Side-chain changes in a minibinder against a bacterial ASCH domain-containing protein

The starting design was a 63-residue minibinder, modelled with its third helix lying against a bacterial ASCH domain-containing protein and a short terminal strand pairing with one of the target's strands.

Target sequence: MSETETARSSESYWADFLSETGRAEDTPLYDVFHFDDNERDADELAALVLRGTKRATASLQCEYGDDSKRAPMPGDLSVVTTWAGAPVCIIETTAVDVTGFDDVDEDFAAAEGEGDGSLRHWREVHEAYFGRVCERLGREPSDGMPVVCERFRVVYPER

Starting binder sequence: MTESERIARRIRRFIRENPGSDRAEARRLLRELNEAVAVEGPTKLLARVAVEILAYIGNDRAI

On that helix, the binder's Val51 and Leu54 covered a patch including the target's Trp14, Leu29 and Val32. The binder's strand hydrogen-bonded to the backbone of target His34, and its terminal Ile63 nestled against target Val125, His126 and Tyr129. All structures and outcomes here were computed, not measured, with each effect judged by comparing predicted interfaces. Each trial changed the best binder so far, called the parent.

In the first trial, Lys44Pro+Ala55Arg reduced predicted binding. Lys44 had formed a salt bridge with target Glu25, and Ala55 had rested against target Ala7. Proline cannot supply that charge, and arginine may have been too bulky, but the variant could not be placed reliably enough to tell.

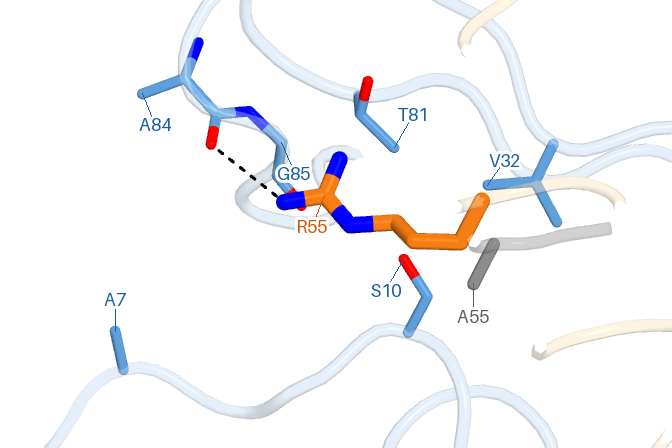
Ala55Arg near target Ala7, Ser10 and Val32, with the old side chain gray, the new one orange and target residues blue. Only one of the repeated predictions is pictured each time, with dashes for its possible hydrogen bonds; the text goes by what most predictions agree on, which may be fewer bonds.

Val51Ile+Asn59Asp was also predicted to impair binding. Val51 had fitted against target Glu11, Trp14 and Leu29, while Asn59 had bonded to target His34 through its backbone. The larger isoleucine may have crowded its pocket, though the uncertain placement of the variant left the cause open.

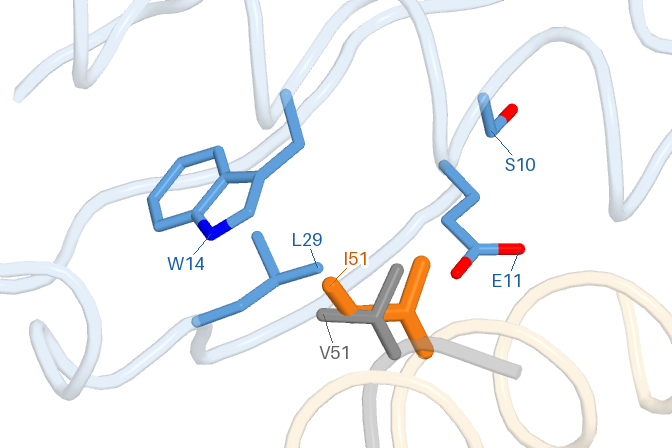
Val51Ile beside target Glu11, Trp14 and Leu29.

Gly58Tyr+Asp60Tyr brought a large predicted loss, with no dependable binding arrangement. Gly58 had grazed target Val32 and His34, and Asp60 had paired with target Arg136. The tyrosines removed that charge and the flexibility of glycine, perhaps hindering the strand's approach.

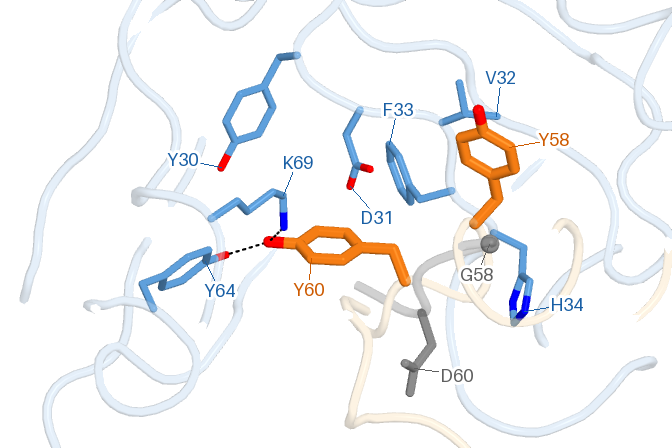
Gly58Tyr+Asp60Tyr, with target residues including Val32, Phe33 and His34.

With Ala50Lys+Glu52Gln, predicted binding was greatly improved. On the third helix, Glu52 had sat near the like charge of target Glu11, whereas neutral Gln52 hydrogen-bonded to it. Lys50 only brushed target Leu29, where alanine had made no steady contact. Relief of repulsion was thus the likelier explanation, although the changes were not separated. Binder Asn59 also gained a backbone bond to target Val32, and this variant became the parent.

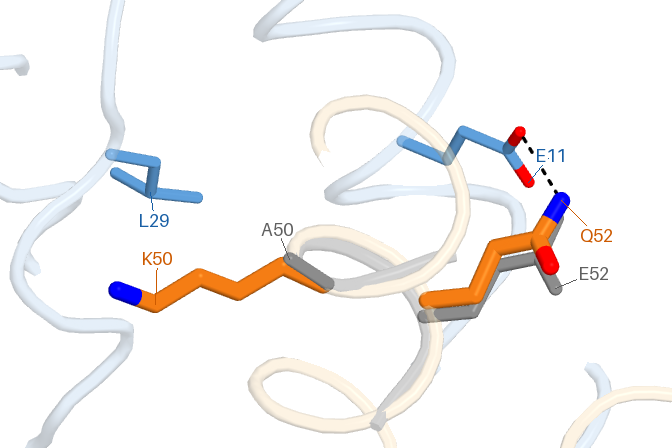
Ala50Lys+Glu52Gln beside target Leu29 and Glu11.

Gly58Ala+Asn59Phe reduced predicted binding. Asn59 had hydrogen-bonded to target Asp31 and paired with the backbone of Val32 and His34, but Phe59 held no lasting contact. Ala58 merely skimmed target Val32. Either a bulky ring or a stiffer loop could have disturbed the strand pairing.

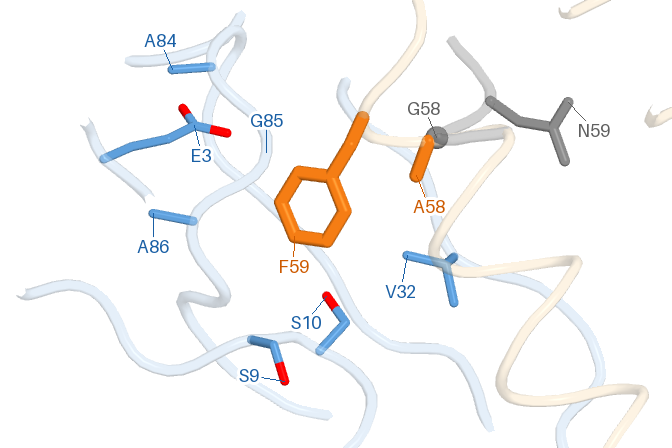
Gly58Ala+Asn59Phe, with the old binder laid onto the new pose and target Ser9, Ser10 and Val32 among the residues drawn.

Gly20Ile+Asn59Asp gave a predicted gain and was carried forward. Asp59 kept asparagine's backbone bonds, packed against target Phe33 and formed a salt bridge with target Lys69. These contacts plausibly outweighed its unfavorable proximity to target Asp31 and the loss of binder Asp60's bridge to target Arg136. Loop residue Ile20, like the glycine, scarcely reached target Glu3. The result also cast suspicion on Val51Ile for the earlier loss, although the parents differed.

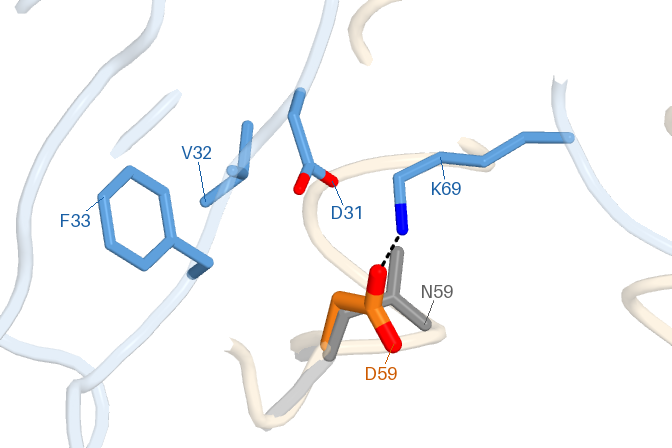
Asn59Asp among target Asp31, Val32, Phe33 and Lys69.

Ala47Lys+Asp59Tyr was predicted to impair binding severely, and its placement was uncertain. Ala47 had lain against target Asp26, where lysine might have complemented the charge but needed more room. Tyr59 gave up the carboxylate that paired with target Lys69 and, like phenylalanine before it, may have been too large.

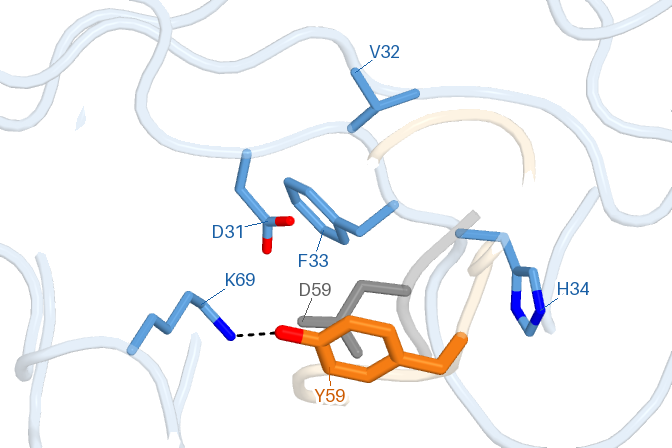
Asp59Tyr near target Asp31, Phe33 and Lys69.

Tyr56Met+Arg61Phe led to a predicted loss. Met56 did not keep tyrosine's contact with target Glu3. Arg61 had bridged to target Asp31 and Glu150, packed on Phe33 and bonded to the His34 backbone; Phe61 instead lay against target Glu63, Tyr64, Ser68 and Lys69. Binder Asp59 lost its backbone bond to target Val32 as well, suggesting a loosened strand.

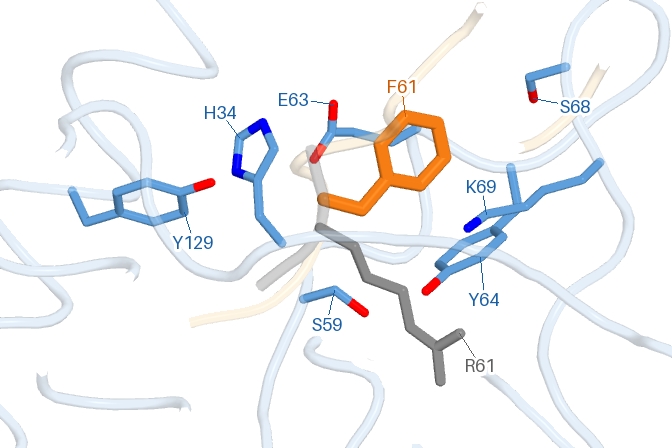
Arg61Phe with target Glu63, Tyr64, Ser68 and Lys69.

Under Ile15Met+Lys44Tyr, predicted binding was sharply reduced. Tyr44 touched target Glu25 but could not reproduce lysine's salt bridge. In the first helix, Met15 gained a backbone hydrogen bond to target Thr4, which isoleucine had only grazed. New salt bridges formed elsewhere, yet binder Asp59 slipped from target Val32 and Phe33, which may have mattered more.

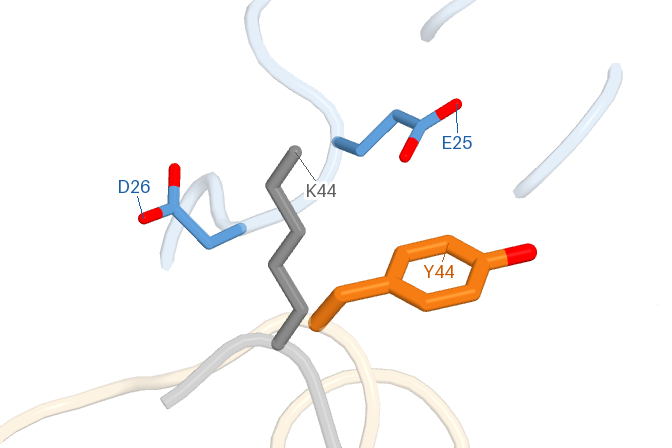
Lys44Tyr beside target Glu25 and Asp26.

Pro19Leu+Ala55Pro was predicted to impair binding. Leu19 lost the backbone bond that proline had made with target Glu3. Pro55 kept alanine's contact with target Ala7 and added Val32, but proline tends to distort helices. Such a distortion could explain why binder Lys44 let go of target Glu25 and binder Asp59 lost its bond to target Val32.

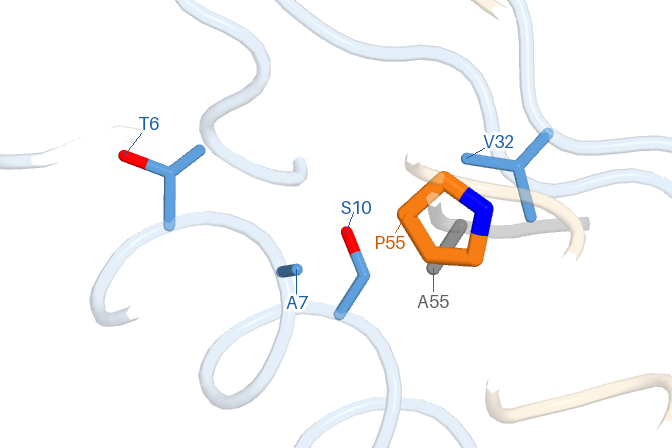
Ala55Pro near target Ala7, Ser10 and Val32.

A large predicted loss followed Arg61Ser+Ile63Asn, for which no credible placement emerged. Serine was too short and uncharged to replace arginine's bridges to target Asp31 and Glu150. Asparagine put a polar group where Ile63 had packed against target Leu45, Val125 and Tyr129, so both anchors were probably weakened.

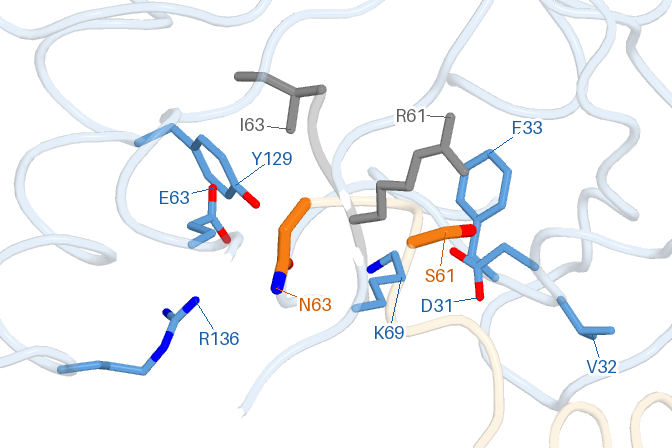
Arg61Ser+Ile63Asn laid onto the earlier design's pose, with target Asp31, Phe33 and Tyr129.

Asp60Tyr+Ile63Asn greatly reduced predicted binding. Tyr60 packed against target His34, Asp36 and Asp37 and hydrogen-bonded to Arg136, where aspartate had made only glancing contact. Asn63 preserved isoleucine's backbone bonds but lost target Asp36, Val125 and Tyr129, touching Glu114 instead. The pocket appeared to prefer a nonpolar occupant, though binder Arg61 also lost its bridge to target Asp31.

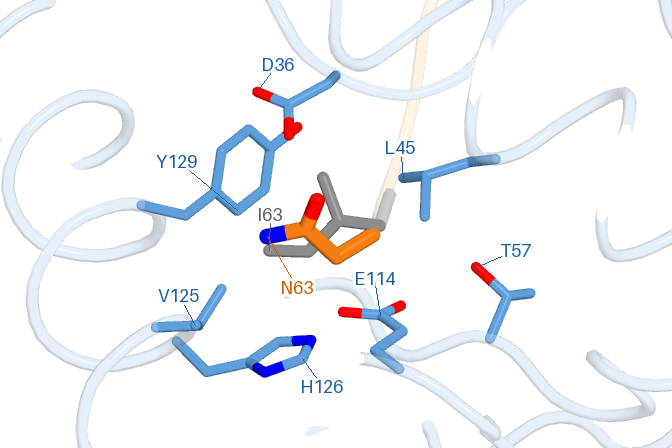
Ile63Asn among target Leu45, Glu114, Val125, His126 and Tyr129.

Tyr56Arg+Ile63Val produced a large predicted loss. Arg56 made no steady contact, despite the opposite charge of target Glu3, against which tyrosine had rested. The shorter Val63 retained most of isoleucine's packing but lost target Val125 and the backbone bond to target Lys54. These modest differences did not fully explain so large an effect.

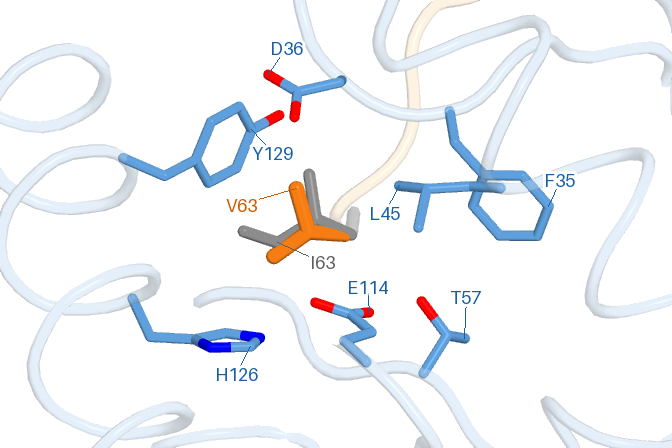
Ile63Val among target Leu45, Thr57, His126 and Tyr129.

Val51Ala+Tyr56Asp was predicted to impair binding strongly, leaving no trustworthy model of the complex. Alanine probably underfilled the space valine had occupied against target Trp14 and Leu29, while Asp56 replaced the ring beside target Glu3 with a potentially repulsive charge.

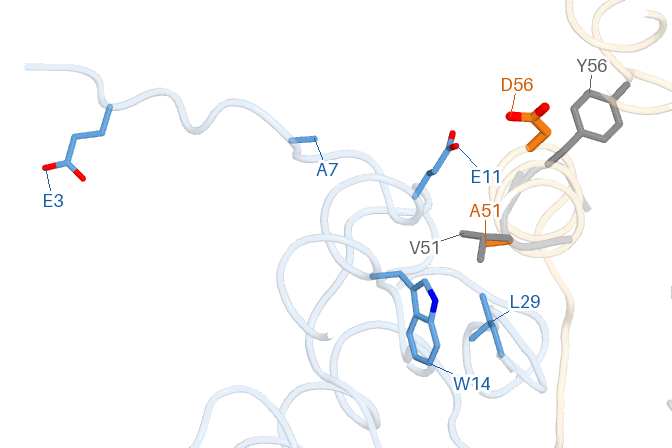
Val51Ala+Tyr56Asp, with target Glu3, Glu11, Trp14 and Leu29.

Ala55Val+Arg61Tyr improved predicted binding and became the parent. Val55 packed against target Ser10 instead of Ala7. Tyr61 gave up arginine's salt bridges but kept its contact with target Phe33 and its backbone bond to His34. It also packed against target Tyr64 and Lys69 and hydrogen-bonded to Tyr64 and Glu150. The hydroxyl may explain why tyrosine fared better than phenylalanine, though the accompanying changes differed.

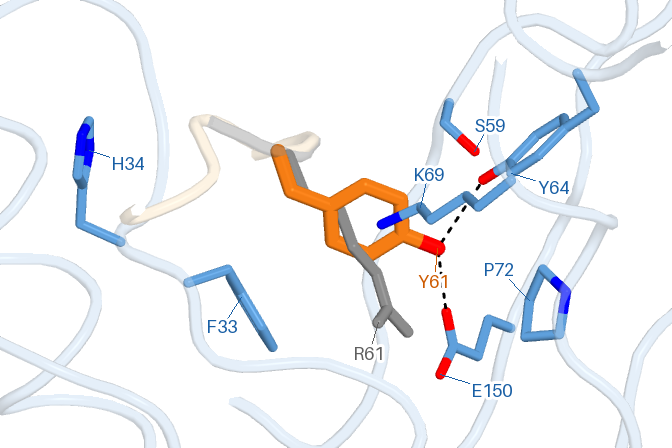
Arg61Tyr among target Phe33, Tyr64, Lys69 and Glu150.

With Asp59Asn+Ile63Val, predicted binding was greatly reduced. Neither new residue held a steady contact, whereas Asp59 had paired with the target's strand and Lys69, and Ile63 had filled the terminal pocket. Binder Tyr61 also came away from target Phe33 and His34. Asparagine had supported pairing in earlier designs, so the smaller valine, or the combination, was the likelier cause.

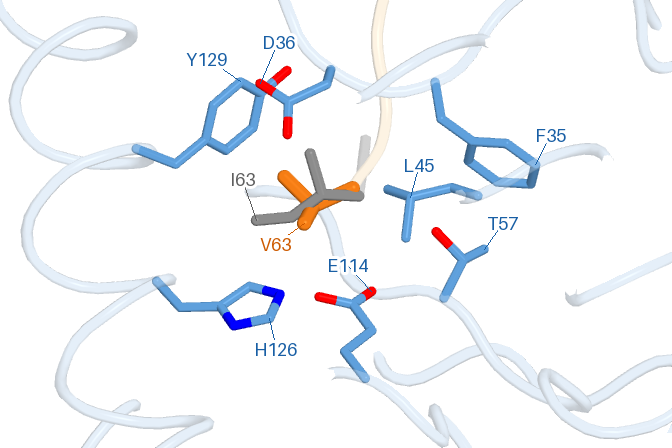
Ile63Val with target Asp36, Leu45, His126 and Tyr129.

The best design therefore carried Gly20Ile+Ala50Lys+Glu52Gln+Ala55Val+Asn59Asp+Arg61Tyr. Its interface was modelled with confidence, and its predicted binding was greatly improved over the start.

Final binder sequence: MTESERIARRIRRFIRENPISDRAEARRLLRELNEAVAVEGPTKLLARVKVQILVYIGDDYAI

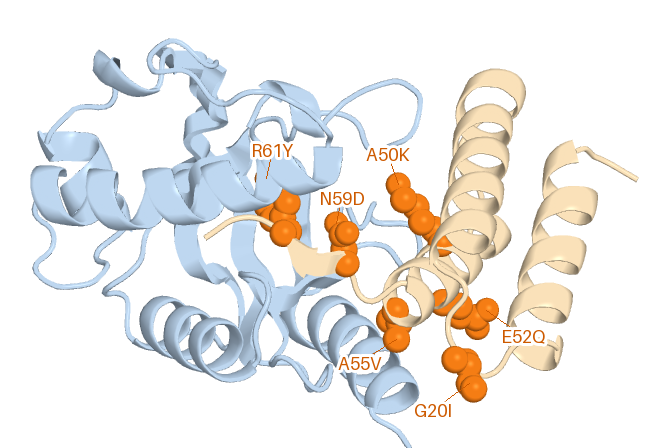
The final complex, with the target pale blue, the binder pale orange and side chains differing from the start as orange spheres.

Although changes were only ever tested in pairs, the predictions favored a consistent pattern. On the binder's helix, they favored lysine at 44 for target Glu25, compact nonpolar residues at 51 and 54 over the Trp14, Leu29 and Val32 patch, and neutral glutamine at 52 beside Glu11, with valine at 55 and tyrosine at 56. Along the binder's strand, they favored intact backbone pairing with target Val32 and His34, aspartate at 59 for Lys69, and tyrosine at 61 to combine packing with a hydrogen bond to Glu150. At the terminus, they favored isoleucine against target Leu45, His126 and Tyr129. They weighed against proline in the contact helix, an acid at 52, resizing Val51, aromatic residues at 59, and smaller or polar residues at 63.